A phenylalanine on one of the target's strands sat in the middle of this site, surrounded by side chains from two heavy-chain loops. The target was an Arm DNA-binding domain-containing protein from Bacteroidota, possibly just one domain of it, and the binder was an antibody Fv. All structures and outcomes here came from structure prediction, not measurement, and may not reflect real binding.

Target sequence: MKTKTSLLFYLKKPKNYQKGPVPIYLRITVESKRAEFITGRECEPGRWNAVAGRVTGAKEAVKSVNVYLGNLEQQLLDNGRDNQKQVSERRS

Starting design: VH: EVQLLESGGGLVQPGGSLRLSCAASGFFFIVFVMSWVRQAPGKGLEWVSAIFFDGDLIYYADSVKGRFTISRDNSKNTLYLQMNSLRAEDTAVYYCVKQPQLPVDEWKEDQGSWGRGTTVTVSS VL: QSVLTQPPSVSEAPGQRVTIACSGSSSDIGDYGISWYQQLPGKAPTLLIYYNNKRASGVSDRFSGSKSGTSASLAISGLQSEDEADYYCAASSGGNTRRVFGGGTKVTVL

Predicted starting complex, target first:
Amino acid sequence: MKTKTSLLFYLKKPKNYQKGPVPIYLRITVESKRAEFITGRECEPGRWNAVAGRVTGAKEAVKSVNVYLGNLEQQLLDNGRDNQKQVSERRS
Amino acid sequence: EVQLLESGGGLVQPGGSLRLSCAASGFFFIVFVMSWVRQAPGKGLEWVSAIFFDGDLIYYADSVKGRFTISRDNSKNTLYLQMNSLRAEDTAVYYCVKQPQLPVDEWKEDQGSWGRGTTVTVSS
Amino acid sequence: QSVLTQPPSVSEAPGQRVTIACSGSSSDIGDYGISWYQQLPGKAPTLLIYYNNKRASGVSDRFSGSKSGTSASLAISGLQSEDEADYYCAASSGGNTRRVFGGGTKVTVL
């Protein structure tokens, strides 16, 4: 029986946001339990594709962010079985 | 349980080099920002450097920029600090630190764990 | 490099309450949370409070944290002799990657 794990990249606007880039966050859900992590990258809200969880555009800076997000996602999928087991064991 | 074990400290002359290691276990290493924090004898805590998951984002305190290099090996759950051109003011206990996580943590991770430290002494 | 401001020392009788202030610029403290660390003599620091007011696992409810704007506070109620230690606040500048520590506060139990 496989453990359910999902990943979500999203923007988290600060309180009283007016303009400018905002941090990109990662939410990992394992068996209905969530944890959130900073990615260290930012995006203007108007450039964020929430369905894809990626920045829009063709500039090199956009490609760099999307490569970073993709690499993080891939490493989590490649290493996720051991980490998912650790999270499941902390149910208390 | 979270465990962080530093090694590689010692006595070195000014201008010398040391490489610190921190063996980590008991947590989802790759998603945490890892850092080094030092404390000179009788002094407060000084943040030294931090590194994100794949080593793509790295930050240094101005006092060590150009001399220290932080790195991580996610396959071995290990954090490193290469210290070159050491100075007397680098004398300190160096701590490996798992930085505190964001507010949503239904995993009940141990937050903000520190190792026991490893001592670096730079003296003639 | 920026340093958060803490009083250098505070003292109080056993059983009483102390508070430790921590302040800094809006860019140093911001919206991303304050942590508090206890360092017993000769020991590594340990986390007491993260994200302004959340107690770390195993930390007594005698410890509490709060934040308002660019000011944060650690309170220790029911002061005991084992609470004698140095206490540090810390923030993540810009909501991400750099850590800024306070200068530390020595708590003395009279």
């Amino acid at each position: 029986m496989k453990t359910k794990t999902s990943l979500l990249f999203y923007l988290k606007k600060p309180k009283n946001y007016q303009k400018g880039p905002v941090p990109i966050y990662l939410r990992i859900t394992v068996e209905s339990k969530r944890a959130e992590f900073i990615t260290g990258r930012e995006c203007e809200p108007g450039r964020w594709n929430a369905v894809a969880g990626r920045v829009t555009g063709a500039k090199e800076a956009v490609k760099s962010v999307n490569v970073y997000l993709g690499n993080l996602e891939q490493q989590l999928l490649d290493n996720g079985r051991d980490n998912q087991k650790q999270v499941s064991e902390r149910r208390s | 349980e979270v465990q962080l074990l530093e090694s590689g400290g010692g006595l070195v002359q000014p201008g010398g080099s040391l490489r610190l290691s921190c063996a980590a276990s008991g947590f989802f290493f790759i998603v945490f920002v890892m850092s080094w924090v030092r404390q000179a004898p009788g002094k407060g805590l000084e943040w030294v450097s931090a590194i994100f998951f794949d080593g793509d984002l790295i930050y240094y305190a101005d006092s060590v920029k150009g001399r220290f290099t932080i790195s991580r090996d996610n396959s071995k759950n290990t954090l490193y600090l290469q210290m070159n051109s050491l100075r007397a003011e680098d004398t300190a206990v160096y701590y490996c630190v798992k930085q505190p996580q964001l507010p949503v943590d239904e995993w009940k991770e141990d937050q903000g764990s520190w190792g026991r430290g490893t001592t670096v002494t730079v003296s003639s | 490099q920026s340093v958060l401001t803490q009083p250098p020392s505070v003292s109080e009788a056993p059983g009483q309450r102390v508070t430790i202030a921590c302040s800094g610029s809006s860019s140093d403290i911001g919206d991303y949370g304050i942590s508090w660390y206890q360092q017993l003599p000769g020991k590594a620091p340990t986390l007491l409070i993260y994200y302004n007011n959340k107690r770390a696992s195993g930390v007594s409810d005698r410890f509490s944290g709060s934040k308002s704007g660019t000011s944060a506070s650690l309170a220790i109620s029911g002061l005991q002799s084992e609470d004698e230690a140095d206490y540090y606040c810390a923030a993540s500048s810009g909501g991400n990657t750099r850590r800024v520590f306070g200068g530390g506060t020595k708590v003395t139990v009279l």

HC and LC mark the binder's heavy and light chains, each numbered sequentially. That phenylalanine was target Phe37. CDR-H3 ran along its strand, while CDR-H1 and CDR-H2 reached across to the target helix spanning Tyr68 to Leu76. Each mutant was made from, and compared with, the baseline, meaning the best design up to that point.

Predicted binding after HC Asp54 to Glu was weaker. The CDR-H2 aspartate had only grazed target Tyr68, Asn71 and Gln75, and the mutant could not be placed confidently on the target. The substitution kept the charge and added one methylene, so length or turn geometry may have mattered, but such faint contacts did not settle it.

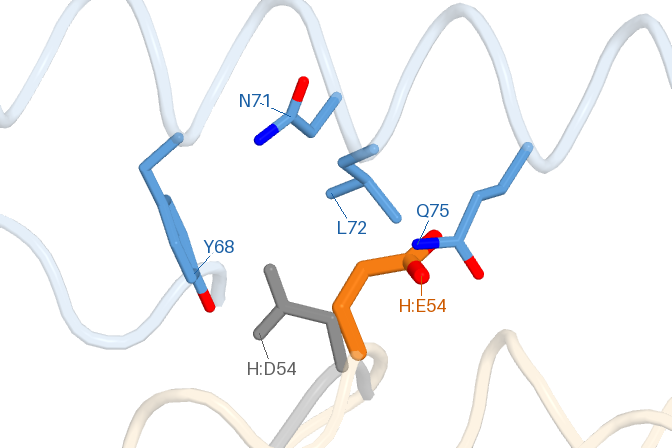
HC Asp54 to Glu, overlaid on the earlier pose near target Tyr68, Asn71 and Gln75, with the old side chain gray, the new one orange and target residues blue. Here and below, any dashes link polar atoms that lie close in one sampled model; the text counts only contacts that most of the models share.

Modeling suggested that, with HC Phe32 to Asn, the binder gained affinity. The CDR-H1 ring had rested against target Phe37, which the asparagine only brushed. Elsewhere, HC Val31 reached target Ile28 and HC Glu109 packed against target Arg90, while HC Asp56 lost its salt bridge to target Arg41. Removing a bulky ring may have let its neighbors settle more closely. This mutant became the baseline.

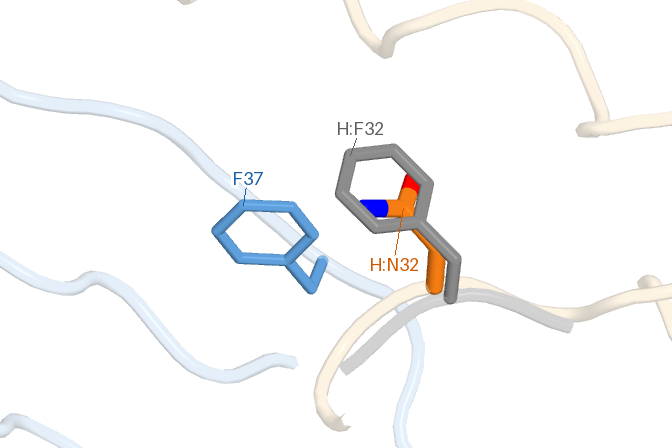
HC Phe32 to Asn beside target Phe37.

In simulations of the complex, the HC Phe28 to Asp mutant bound far less favorably than the baseline. This CDR-H1 phenylalanine had lain against target Leu76 and Asn83, and no reliable pose emerged without it. A short, charged side chain would cover little of the leucine and be costly to strip of water.

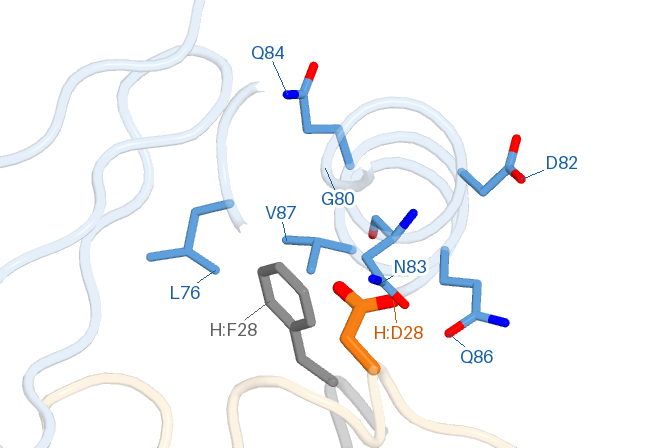
HC Phe28 to Asp, overlaid on the earlier pose near target Leu76, Asn83 and Gln86.

With HC Phe52 to Ala, predicted binding suffered badly. The CDR-H2 ring had covered target Ile38, Thr39 and Gly40, where the strand gives way to a loop. Glycine leaves backbone exposed for a flat ring to lie on, and a methyl group probably could not fill that space. The mutant's placement was uncertain.

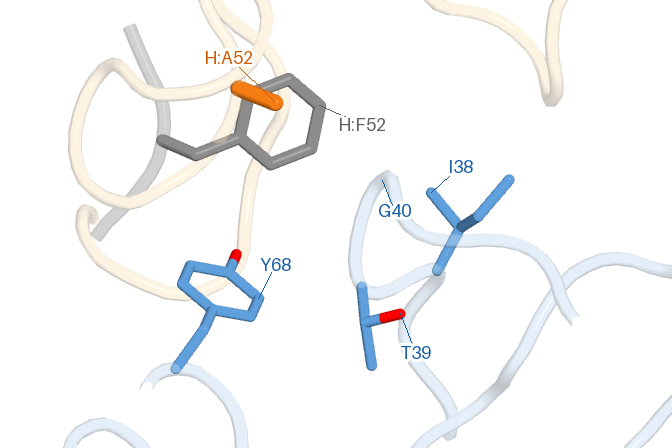
HC Phe52 to Ala near target Ile38, Thr39 and Gly40.

For HC Val104 to His, the computed verdict was a loss. The CDR-H3 valine had packed along target Arg34, Ala35 and Glu36 and made a backbone-to-backbone hydrogen bond with Glu36. Valine favors the extended shape that such pairing needs, and the larger, more polar histidine may have fitted it less well. The model gave no dependable pose to check this against.

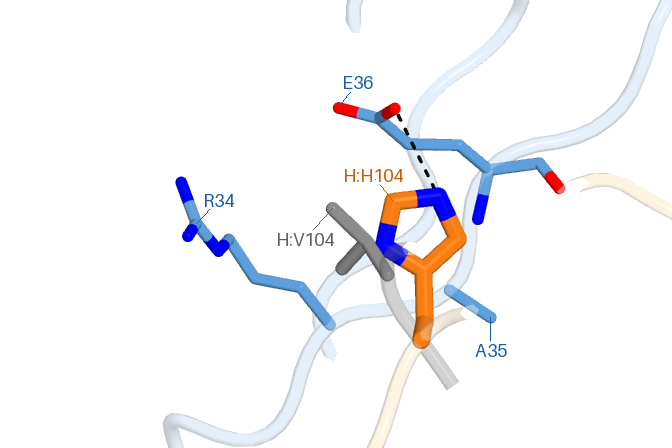
HC Val104 to His alongside target Arg34, Ala35 and Glu36.

HC Asp105 to Ser sent predicted affinity down. This CDR-H3 aspartate had made only glancing contact with target Arg34, and the mutant had no well-defined docking. Losing a negative charge near an arginine could have mattered, although the contacts alone did not explain the drop.

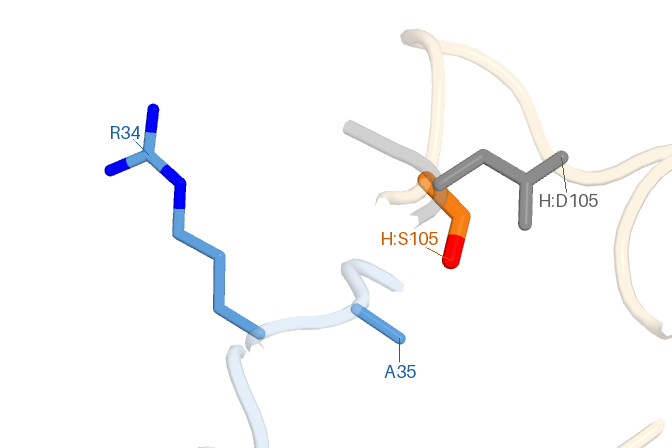
HC Asp105 to Ser near target Arg34 and Ala35.

Binding after HC Gly26 to Asn was predicted to be much weaker. The glycine, at the start of CDR-H1, had hydrogen-bonded through its backbone to target Arg90. The mutant could not be positioned with confidence. Glycine permits tight turns and close approaches, and adding a side chain may have interfered with either.

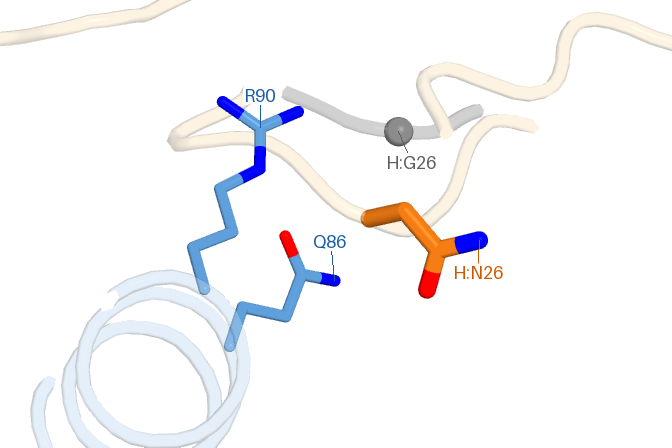
HC Gly26 to Asn near target Gln86 and Arg90.

Modeling suggested that HC Pro103 to Arg cost the binder a great deal of affinity. The proline had scarcely reached target Glu36. An arginine could in principle pair with that glutamate, but no trustworthy pose formed. Proline restricts the backbone, so its value may have lain in shaping CDR-H3.

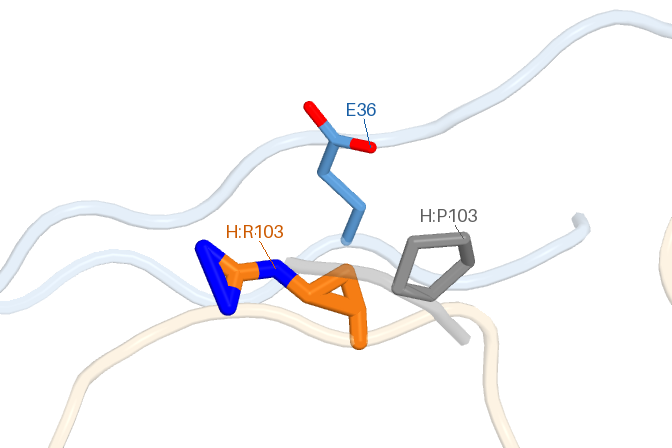
HC Pro103 to Arg near target Glu36.

The simulated LC Asp31 to Tyr mutant bound much less favorably than the baseline. The CDR-L1 aspartate had rested on target Pro14, in a loop, and the mutant's position was unresolved. Aromatic rings often stack well on proline, but this one may have been too large for the space, or the charge may have been missed.

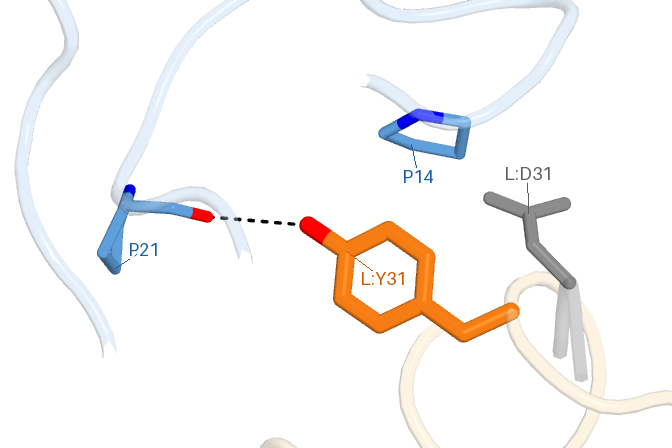
LC Asp31 to Tyr near target Pro14 and Pro21.

With HC Leu57 to Ile, modeled binding suffered. The CDR-H2 leucine had fitted against target Gly40, Arg41 and Tyr68, whereas the mutant found no convincing pose. The two side chains are equally large and similarly hydrophobic, which pointed to shape, since isoleucine branches closer to the backbone.

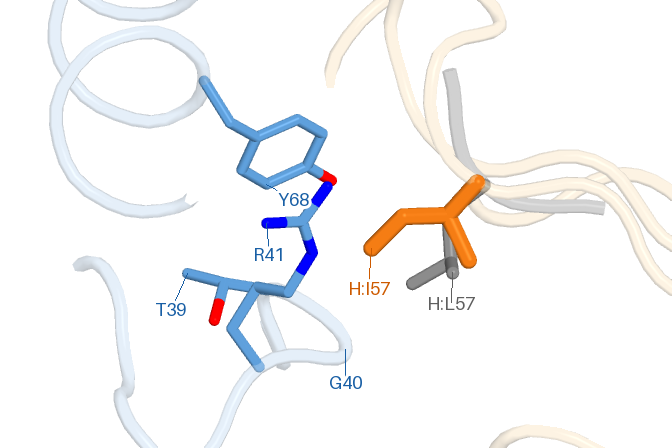
HC Leu57 to Ile among target Gly40, Arg41 and Tyr68.

The computed verdict on HC Val31 to Pro was a gain. The proline packed on target Ile28, Phe37 and Leu76, just as the valine had, so the contacts did not explain the improvement. Its ring may have steadied CDR-H1 while still offering a compact nonpolar surface to this hydrophobic patch. The substitution joined HC Asn32 in the baseline.

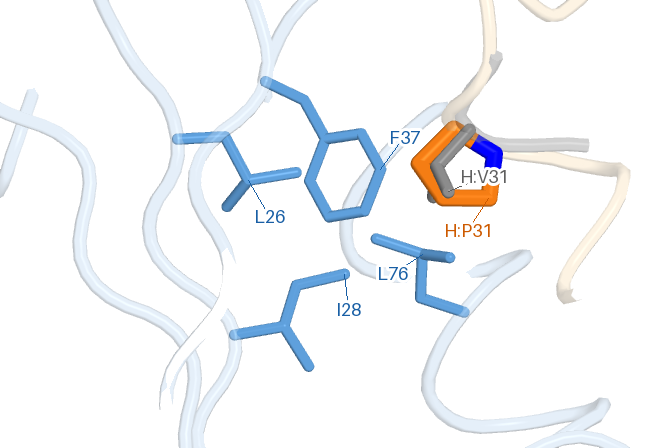
HC Val31 to Pro against target Ile28, Phe37 and Leu76.

HC Pro103 to Val lowered predicted affinity. The valine packed on target Glu36, where the baseline proline had no persistent contact. However, target Arg90 lost its hydrogen bond to HC Gly26 and both its packing and its salt bridge with HC Glu109. Together with the arginine mutant, this suggested that proline's hold on the loop was worth more than a local contact.

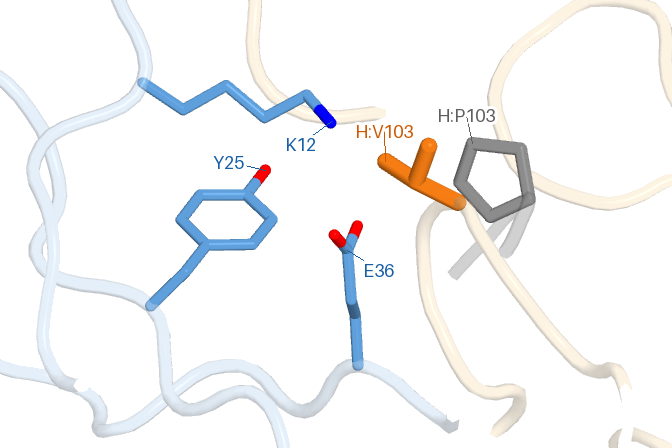
HC Pro103 to Val near target Tyr25 and Glu36.

Predicted binding after HC Val104 to Lys was far weaker. Despite its complementary charge, the lysine made no lasting contact, and the valine's packing and backbone hydrogen bond with target Glu36 disappeared. HC Phe28 moved from target Leu76 to Phe37, HC Pro31 left target Ile28, and HC Leu57 left target Tyr68. A restored salt bridge from HC Asp56 to target Arg41 did not compensate. As with histidine, a larger polar residue seemed to suit the strand pairing poorly.

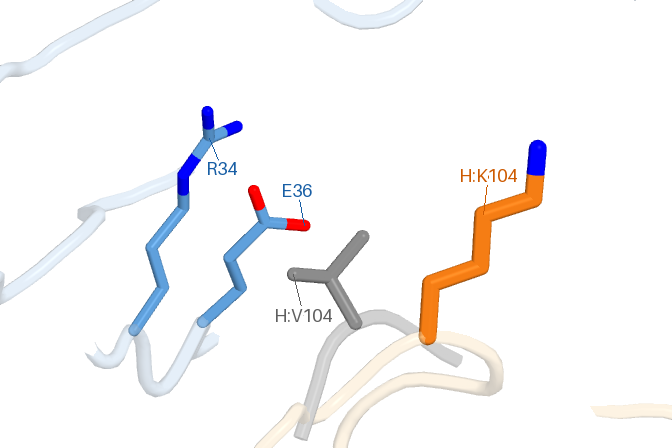
HC Val104 to Lys near target Arg34 and Glu36.

Modeling indicated that, with HC Leu102 to Pro, the binder lost much of its affinity. The CDR-H3 leucine had spanned target Tyr25, Glu36, Phe37 and Ile38, and the proline kept only Tyr25. CDR-H1 also loosened, with HC Gly26, Phe28 and Pro31 losing target Arg90, Leu76 and Ile28, respectively. Proline probably lacked the reach needed here and may have bent the loop.

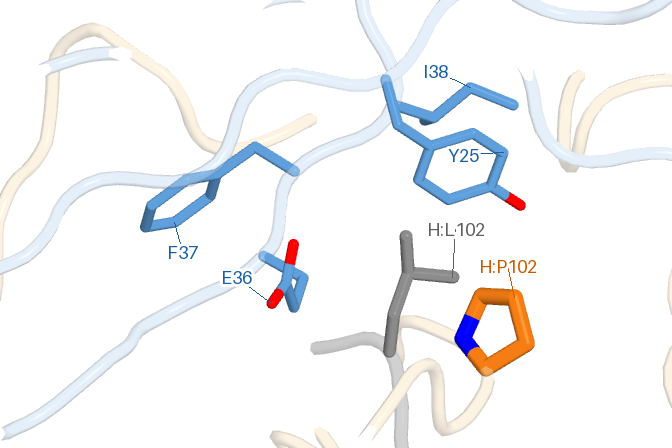
HC Leu102 to Pro near target Tyr25, Glu36, Phe37 and Ile38.

In simulations, the LC Gly94 to Asp mutant bound about as favorably as the baseline. Neither residue at this CDR-L3 position touched the target consistently, and the loss of packing between HC Leu102 and target Ile38 had little apparent effect. The new charge seemed to have no partner, and the substitution was not kept.

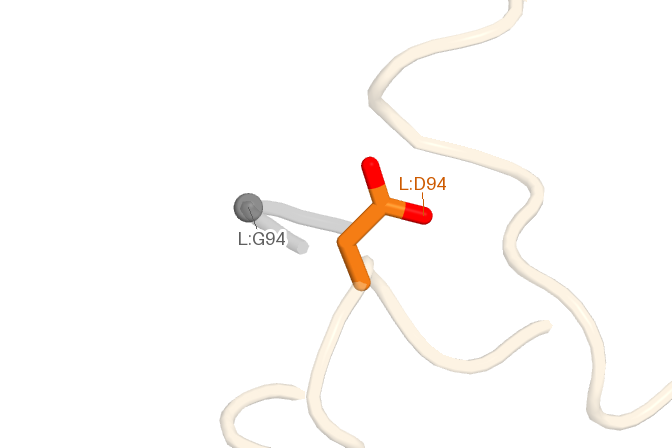
LC Gly94 to Asp, with the old binder overlaid on the new pose and no target residue close enough to draw.

With HC Phe27 to Leu, predicted binding declined. The CDR-H1 phenylalanine had only skimmed target Gln86 and Arg90, and the leucine packed on Gln86. Meanwhile, HC Phe28 lost target Leu76 and HC Leu57 lost target Tyr68. The ring may have been helping to position the loop, and its neighbor with it.

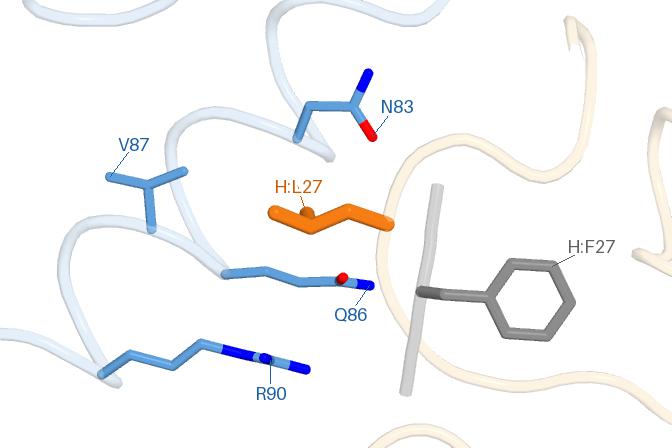
HC Phe27 to Leu near target Gln86 and Arg90.

For HC Phe28 to Ser, the computed verdict was a large loss. In this baseline the phenylalanine packed on target Ile28, Leu76 and Asn83, and its backbone hydrogen-bonded to target Gln86. The serine mutant could not be docked reliably. Since neutral serine and charged aspartate both fared badly, the missing hydrophobic bulk was the likelier cause.

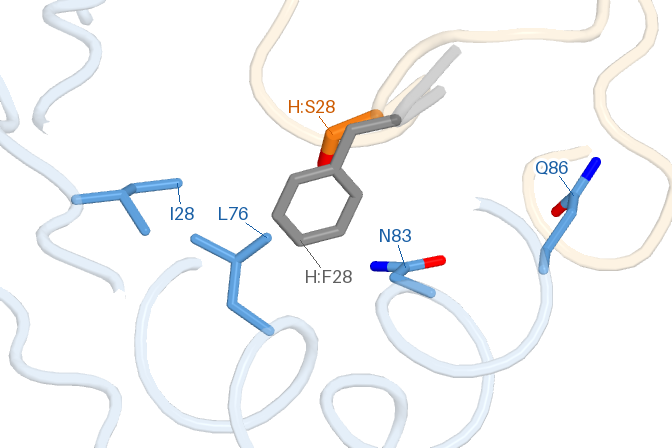
HC Phe28 to Ser near target Ile28, Leu76, Asn83 and Gln86.

LC Gly95 to Arg raised predicted affinity. The CDR-L3 glycine had made no sustained contact, whereas the arginine packed against target Glu42, formed a salt bridge with it, and hydrogen-bonded to the backbone of target Pro21. Its length and charge appeared to suit this edge of the site, though the pose also shifted. HC Phe28 gained target Gly80 and LC Thr97 gained target Ile38, while HC Gly26, Leu57 and Gln101 lost target Arg90, Tyr68 and Phe37, respectively. The substitution was carried forward.

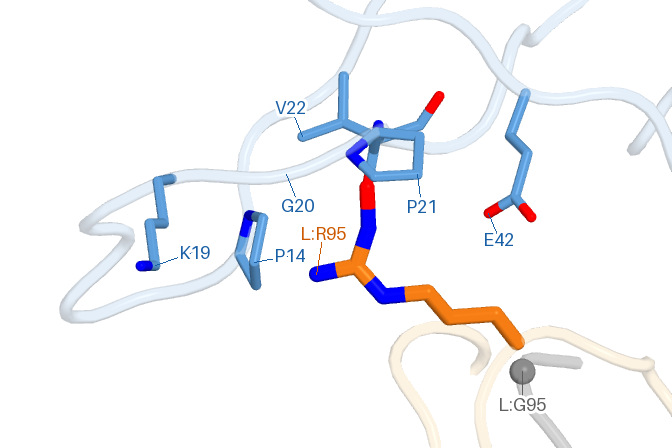
LC Gly95 to Arg near target Pro21 and Glu42.

The best design overall therefore combined HC Phe32 to Asn, HC Val31 to Pro and LC Gly95 to Arg. It was predicted to bind far better than the starting design, with moderate confidence in the interface.

Final design: VH: EVQLLESGGGLVQPGGSLRLSCAASGFFFIPNVMSWVRQAPGKGLEWVSAIFFDGDLIYYADSVKGRFTISRDNSKNTLYLQMNSLRAEDTAVYYCVKQPQLPVDEWKEDQGSWGRGTTVTVSS VL: QSVLTQPPSVSEAPGQRVTIACSGSSSDIGDYGISWYQQLPGKAPTLLIYYNNKRASGVSDRFSGSKSGTSASLAISGLQSEDEADYYCAASSGRNTRRVFGGGTKVTVL

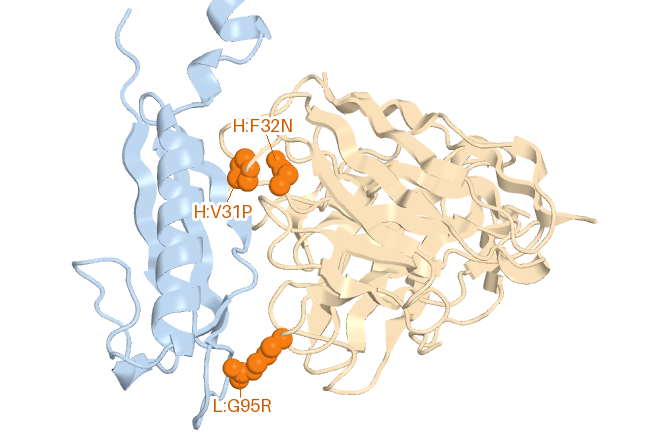
The final complex, with the target pale blue, the binder pale orange and the side chains that differ from the start as orange spheres.

The predictions favored hydrophobic coverage of target Ile28, Phe37, Ile38 and Leu76. That meant a large ring at HC 28, a compact proline at HC 31, leucine at HC 102 and phenylalanine at HC 52, with leucine preferred to isoleucine at HC 57. At HC 32, asparagine was favored over another ring. HC Phe53 on the helix, and HC Glu106 and Trp107 along the strand, also made extensive contacts but were never varied.

Along the target strand, the model preferred HC Val104 pairing its backbone with target Glu36, next to proline at HC 103. Added positive charge was favored at LC 95, within reach of target Glu42, but not at HC 103 or 104. Contacts with target Arg90 seemed negotiable, since HC Glu109 paired with target Arg81 in the final pose.

The predictions argued against shrinking the rings at HC 28 and 52, putting proline at HC 102, or enlarging HC Gly26 or LC Asp31. They also favored keeping HC Phe27, Asp54 and Asp105, where even modest substitutions reduced predicted binding despite little direct contact with the target.